The target is a DUF86 domain-containing protein from Bacteroidales. Its site is a largely helical surface, with a neighboring loop, where nonpolar side chains lie among charged ones. The binder is a 69-residue, three-helix minibinder.

Target sequence: MSYKHQDRVVQTLQQIEKAILLLEEWNKSVCCADDYLLTPEGTRNLAASCMLVEAIGEAYKKIDAMTDGELLPLYPSIPWKAVKGIRDHIAHGYFEIDADIIYETIKNDLSPLLEATRFFLNKVLK

Starting binder: MSPLLRRLFAFFLSRESRSEDFEDTLRGLAEDFQEMLDIFGDGNDDDDDDDDDLFFDDIYDFVSYIKSF

Predicted structure:
């Protein structure tokens, strides 16, 4: 472990882990993208999930900066450019919130990201 | 208010029925956002030069607005 911001990196990774677990909990009963659109509860969940996905992306941008680009490549199976850039896809002023993108992110991408986050925590804490 | 938060608010309004459920749904969303702030916001107080400070400031502003009702 050779990162000069080690305490801050650990803290941020712990925040990301908590955020991923919360996002999984919020969406455990979501079966398809249309679930976000059919009810007020689904629409609330879509908005909250979108913001939490953005928060996770911003946190990984911070990790990448604090580690001088040296940590994330240690887990190369994650498309880190996409993770760090998720805000740009969501925050553009021309976009509606895309329920399909949020659904696919939650369904397919959270579990691998959680594994990567735990891998980094083990590496940095040792 | 950030462009993203304005988009989320407008999107939410466009899909919400015009009933008591709308106000309750906004309060629920504020609770969800407060959970996000509990995870990330405390860390931001300790890191004033963070790139994502504006993002969490917008979330804080939304929660504060809903609580003011």

All structures and changes in binding described here are computed, not measured. Each design adds substitutions to the baseline, the best binder so far.

## Design 1

With L29A, F33H and M36W, the binder is predicted to fall far below the baseline. These helix 2 positions originally cover target A47, A48, M51 and nearby residues. The variant has no reliable pose. Shrinking one side chain, making another polar and enlarging the third plausibly disrupts a close nonpolar fit.

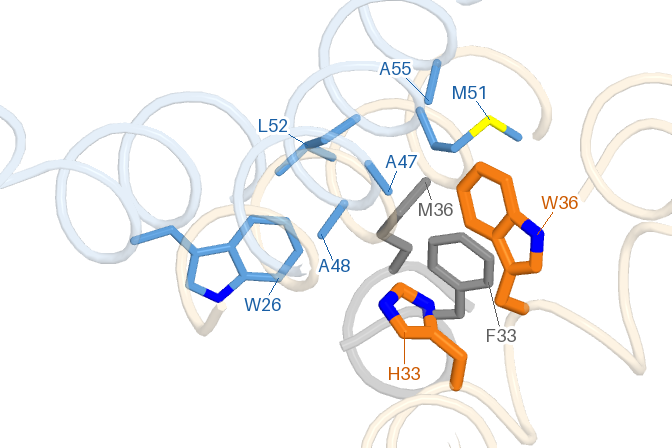
M36W and F33H laid onto the baseline pose near target W26, A48, M51 and L52, with old side chains gray, new ones orange and target residues blue. Only one of the repeated predictions is pictured each time, with dashes for its possible hydrogen bonds; the discussion ignores those that don't recur across predictions.

## Design 2

Modeling suggests that the binder retains its affinity with D32M and D51E. M32 gives up the salt bridge to target R44 but packs against that residue and N45, still touching W26 and A48. Added packing may offset the lost charge pair and the lost hydrogen bond from binder G28. Loop position 51 makes no lasting contact either way.

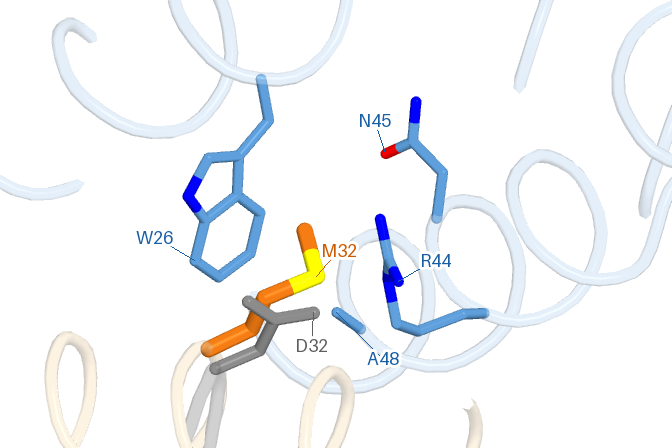
D32M beside target W26, R44, N45 and A48.

## Design 3

F33W, D47A and F55H sharply worsen predicted affinity. In the baseline, F33 and F55 both rest on target M51, and loop residue D47 pairs with target R8. No dependable pose emerges, so crowding at 33, polarity at 55 and the missing salt bridge all remain possible causes.

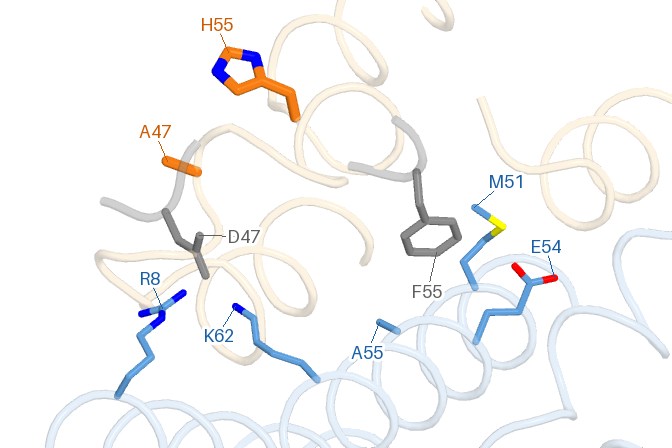
F55H and D47A laid onto the baseline pose near target R8, M51, E54 and A55.

## Design 4

The computed effect of D32W with M36F is strongly unfavorable. Both original helix 2 residues lie against target W26, and the variant cannot be placed with confidence. Two rigid rings one turn apart may exceed the space available.

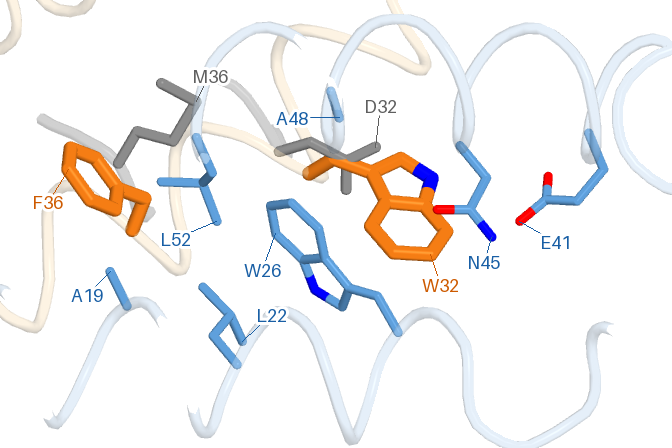
D32W and M36F near target L22, W26, A48 and L52.

## Design 5

Introducing T25W, L29R and D52Y greatly decreases predicted affinity. T25 and L29 originally pack against target R44, while loop residue D52 only grazes target E58. The new pose is uncertain, but an arginine at 29 would bring positive charge beside R44 and onto a nonpolar patch.

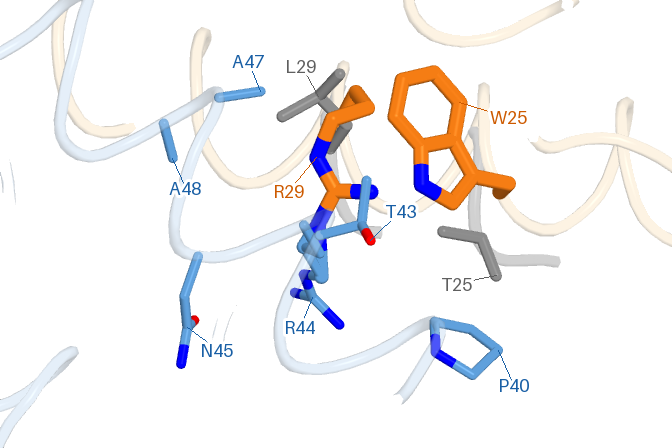
L29R and T25W near target P40, R44, A47 and A48.

## Design 6

The design carrying D32E and F55L is predicted to underperform the baseline by a wide margin. E32 keeps the charge that pairs with target R44, and L55 keeps a nonpolar group where helix 3 meets target M51, E54 and A55. Without a reliable pose, the contacts cannot explain why such conservative substitutions fare so poorly.

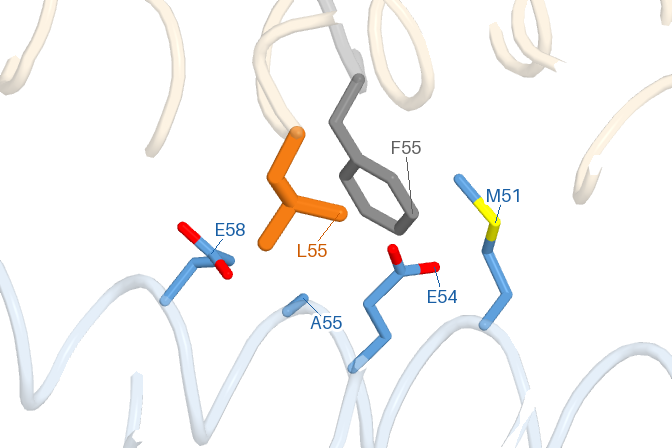
F55L near target M51, E54, A55 and E58.

## Design 7

Upon F12S, N44D and F56Y, the binder loses affinity in the model. In the baseline, F12 packs against target T43 and R44, F56 touches target A55, and binder N44 has no stable contact. The pose is again unresolved, though losing the helix 1 ring at 12 is a plausible cost.

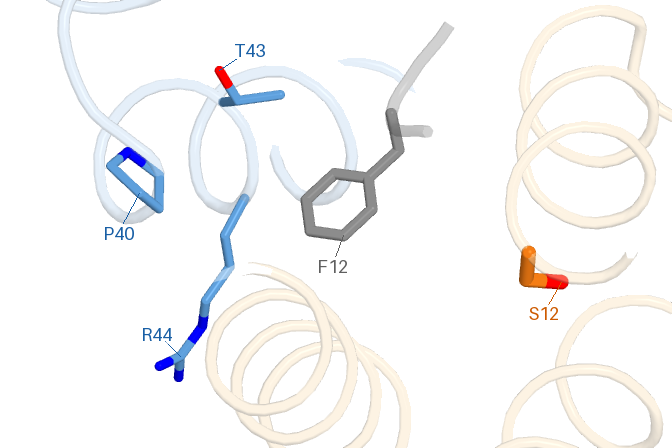
F12S laid onto the baseline pose near target P40, T43 and R44.

## Design 8

R7Q, E16V and F55M improve predicted affinity. In helix 1, Q7 hydrogen-bonds to the backbone of target G93, which R7 only brushed, and V16 extends its packing from target P40 to T43. M55 keeps the phenylalanine's partners, target M51, E54 and A55. A neutral donor, a nonpolar patch and a flexible side chain could each help. All three are carried forward.

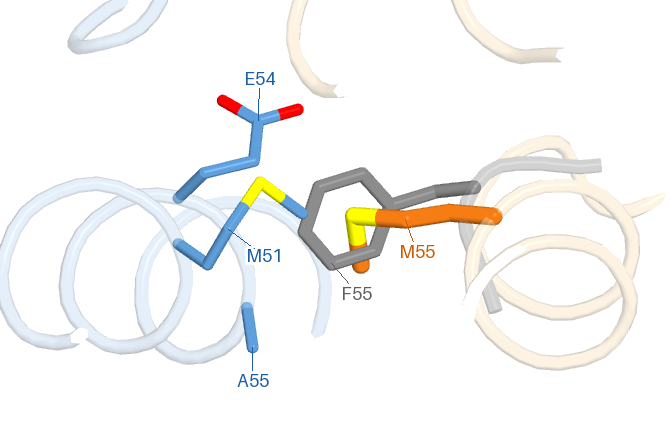
F55M against target M51, E54 and A55.

## Design 9

R15I with D32Q is computed to be unfavorable. I15 still touches target T43 but loses the arginine's packing and backbone hydrogen bond with target L37. Q32 trades the salt bridge for hydrogen bonds to target R44 and N45. Since design 2 tolerates losing that bridge, position 15 is the likelier cause, though it is not isolated.

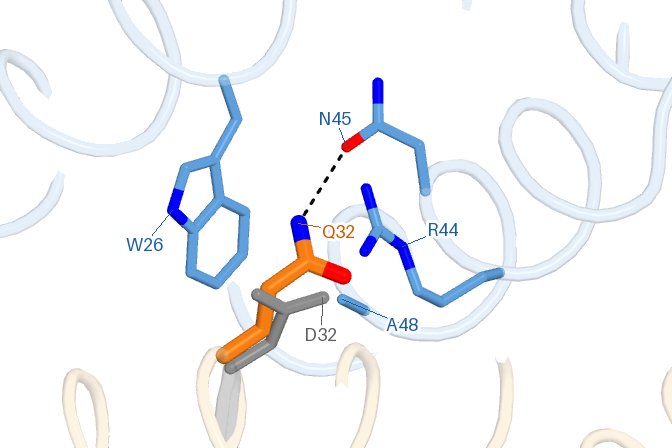
D32Q beside target W26, R44, N45 and A48.

## Design 10

Introducing L8V and T25N increases predicted affinity. V8 keeps target C50 and M51 and exchanges I97 for A47, while N25 keeps target P40 and moves from R44 to E41. Binder L4 also reaches target I90, suggesting that the smaller valine lets helix 1 settle differently. This design becomes the baseline.

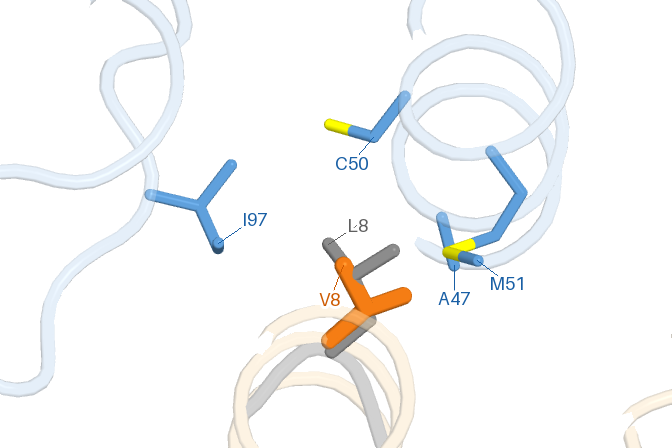
L8V among target A47, C50, M51 and I97.

## Design 11

The combination of R6K, V8L and D49S is predicted to underperform the baseline. Leucine at 8 returns from target A47 to I97, and binder L4 loses target M51 and I90. This supports a preference for valine, but S49 also drops a loop salt bridge to target R8, and K6 loses a marginal contact with target F95.

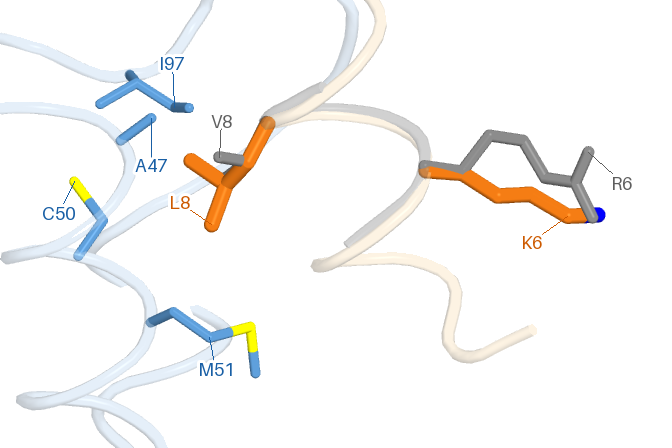
V8L and R6K, with target A47, C50, M51 and I97.

## Design 12

Modeling suggests that affinity holds steady with L4F, D32M and Y65F. F4 adds target C50, R87 and A91 to the leucine's contacts. M32 again replaces the salt bridge to target R44 with packing, and position 65 stays off the interface. The broader contact brings no evident gain, and the baseline stands.

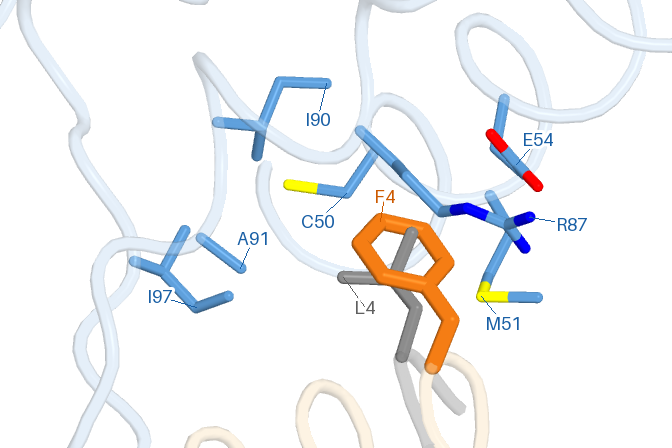
L4F among target C50, M51, E54, R87, I90 and A91.

## Design 13

S2H, N25T and D32M raise predicted affinity. H2, near the N-terminus, lightly touches target E54 and R87, where serine made no stable contact. T25 returns from target E41 to R44, and M32 packs on target W26, R44, N45 and A48. Binder F12 and F33 gain target A47 and A48, respectively. Because designs 2 and 12 also contain D32M and are neutral, the gain may depend on the combination, which becomes the baseline.

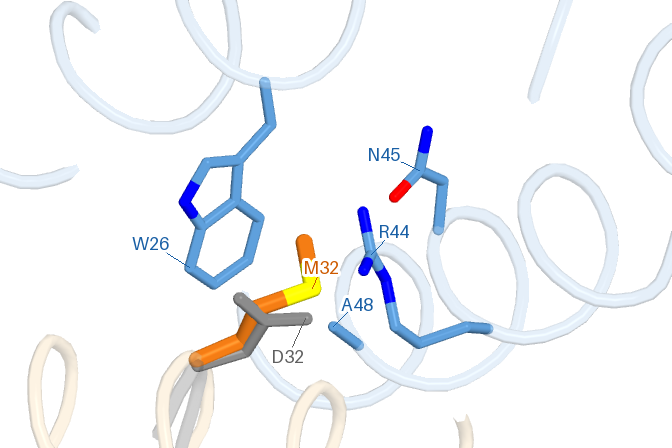
D32M against target W26, R44, N45 and A48.

## Design 14

L4F with M36I is computed to be neutral. F4 again spreads onto target C50, R87 and A91, and I36 keeps the methionine's partners, target W26, M51 and L52. A branched aliphatic side chain appears adequate there, but neither substitution is retained.

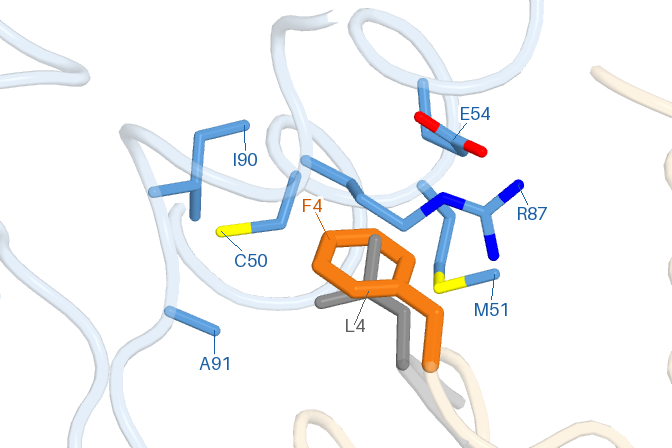
L4F beside target C50, M51, E54, R87, I90 and A91.

## Design 15

Introducing L5K and D51A greatly reduces predicted affinity. K5 touches target M51 as leucine did, but binder L4 loses that residue and V8 loses target C50. A charge beside this nonpolar patch may unsettle helix 1. Binder position 51 has no lasting contact before or after, although an indirect effect is possible.

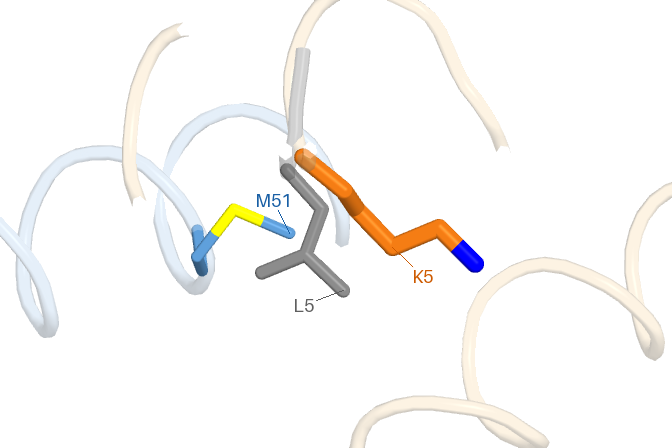
L5K beside target M51.

## Design 16

With L29I and F40W, the binder is predicted to rank far below the baseline. I29 keeps target R44 but loses A47 and A48. W40 adds packing on target L52 and a hydrogen bond to target Q15, while binder F12 and V16 lose contacts. The branched isoleucine may fit the alanine patch poorly, or the larger ring may displace the binder.

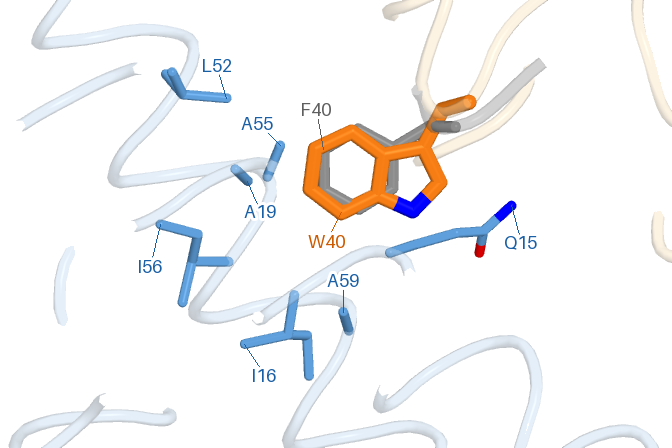
F40W among target Q15, A19, L52 and A55.

## Design 17

Modeling suggests a large loss of affinity upon Q7R, F12Y and D51Q. R7 packs on target A91, which Q7 only skimmed. Y12 keeps target T43, R44 and A47, and Q51 stays off the interface. Binder L4 loses target I90 and V8 loses target C50. Burying a hydroxyl or restoring a charge may shift helix 1, but the contacts explain the size of the loss poorly.

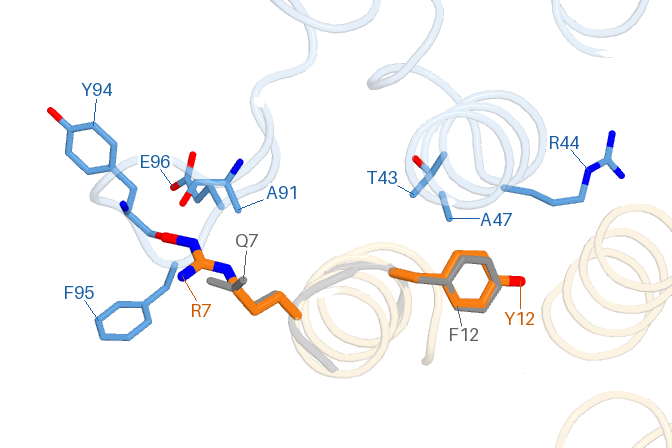
F12Y and Q7R near target T43, R44, A47, A91 and F95.

## Design 18

L4F, A10R and M36I maintain predicted affinity. F4 adds target C50 and R87, I36 preserves the existing packing, and R10, replacing a non-contacting alanine, only brushes target F95. Binder D51 also approaches the like-charged target E54, which might offset any gain. The baseline is unchanged.

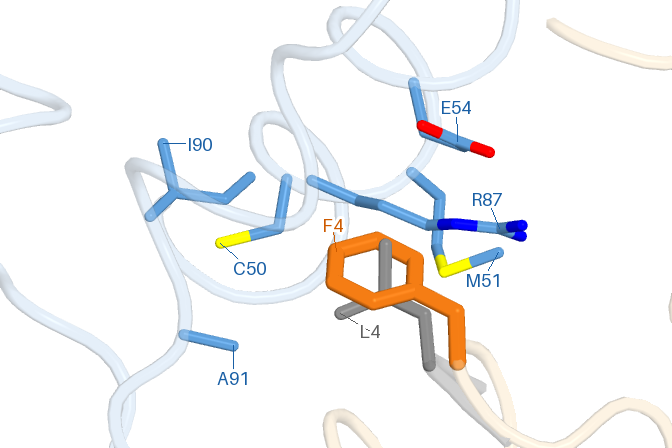
L4F near target C50, M51, E54, R87 and I90.

## Final design and target preferences

Design 13 is the best overall, with a confidently modeled interface and predicted binding far better than the start. It carries S2H, R7Q, L8V, E16V, D32M and F55M.

Final binder: MHPLLRQVFAFFLSRVSRSEDFEDTLRGLAEMFQEMLDIFGDGNDDDDDDDDDLMFDDIYDFVSYIKSF

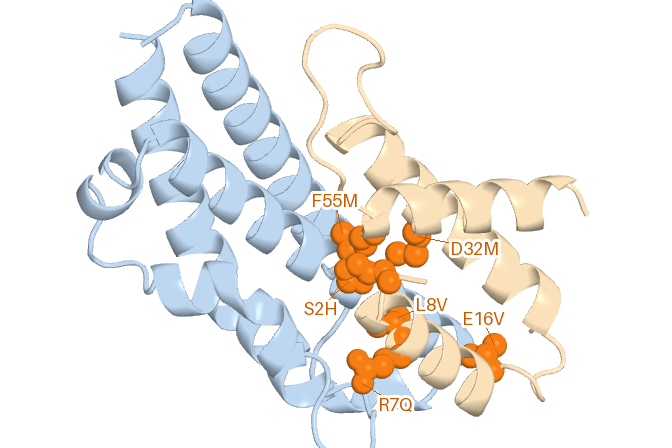
The final complex, with the target pale blue, the binder pale orange and side chains that differ from the start as orange spheres.

The predictions favor close nonpolar packing around target A47, A48 and M51, supplied by binder L4, L5, V8, L29, F33, M36 and M55. Position 4 also accepts phenylalanine and position 36 isoleucine, with no clear benefit. Binder F11, F12 and V16 cover the region around target T43, and R15 hydrogen-bonds to the backbone of target L37. Binder T25 and M32 pack against target R44, where a salt bridge appears dispensable. At the edge, binder I39 and F40 cover target Q15 and its neighbors. Neutral glutamine at binder position 7 accompanies the better designs.

The predictions disfavor charge at binder positions 5 and 29, polar groups at 12, 33 and 55, larger rings at 32, 33, 36 and 40, and replacing L29 or R15. These substitutions are all tested in combination, so each individual preference is an inference.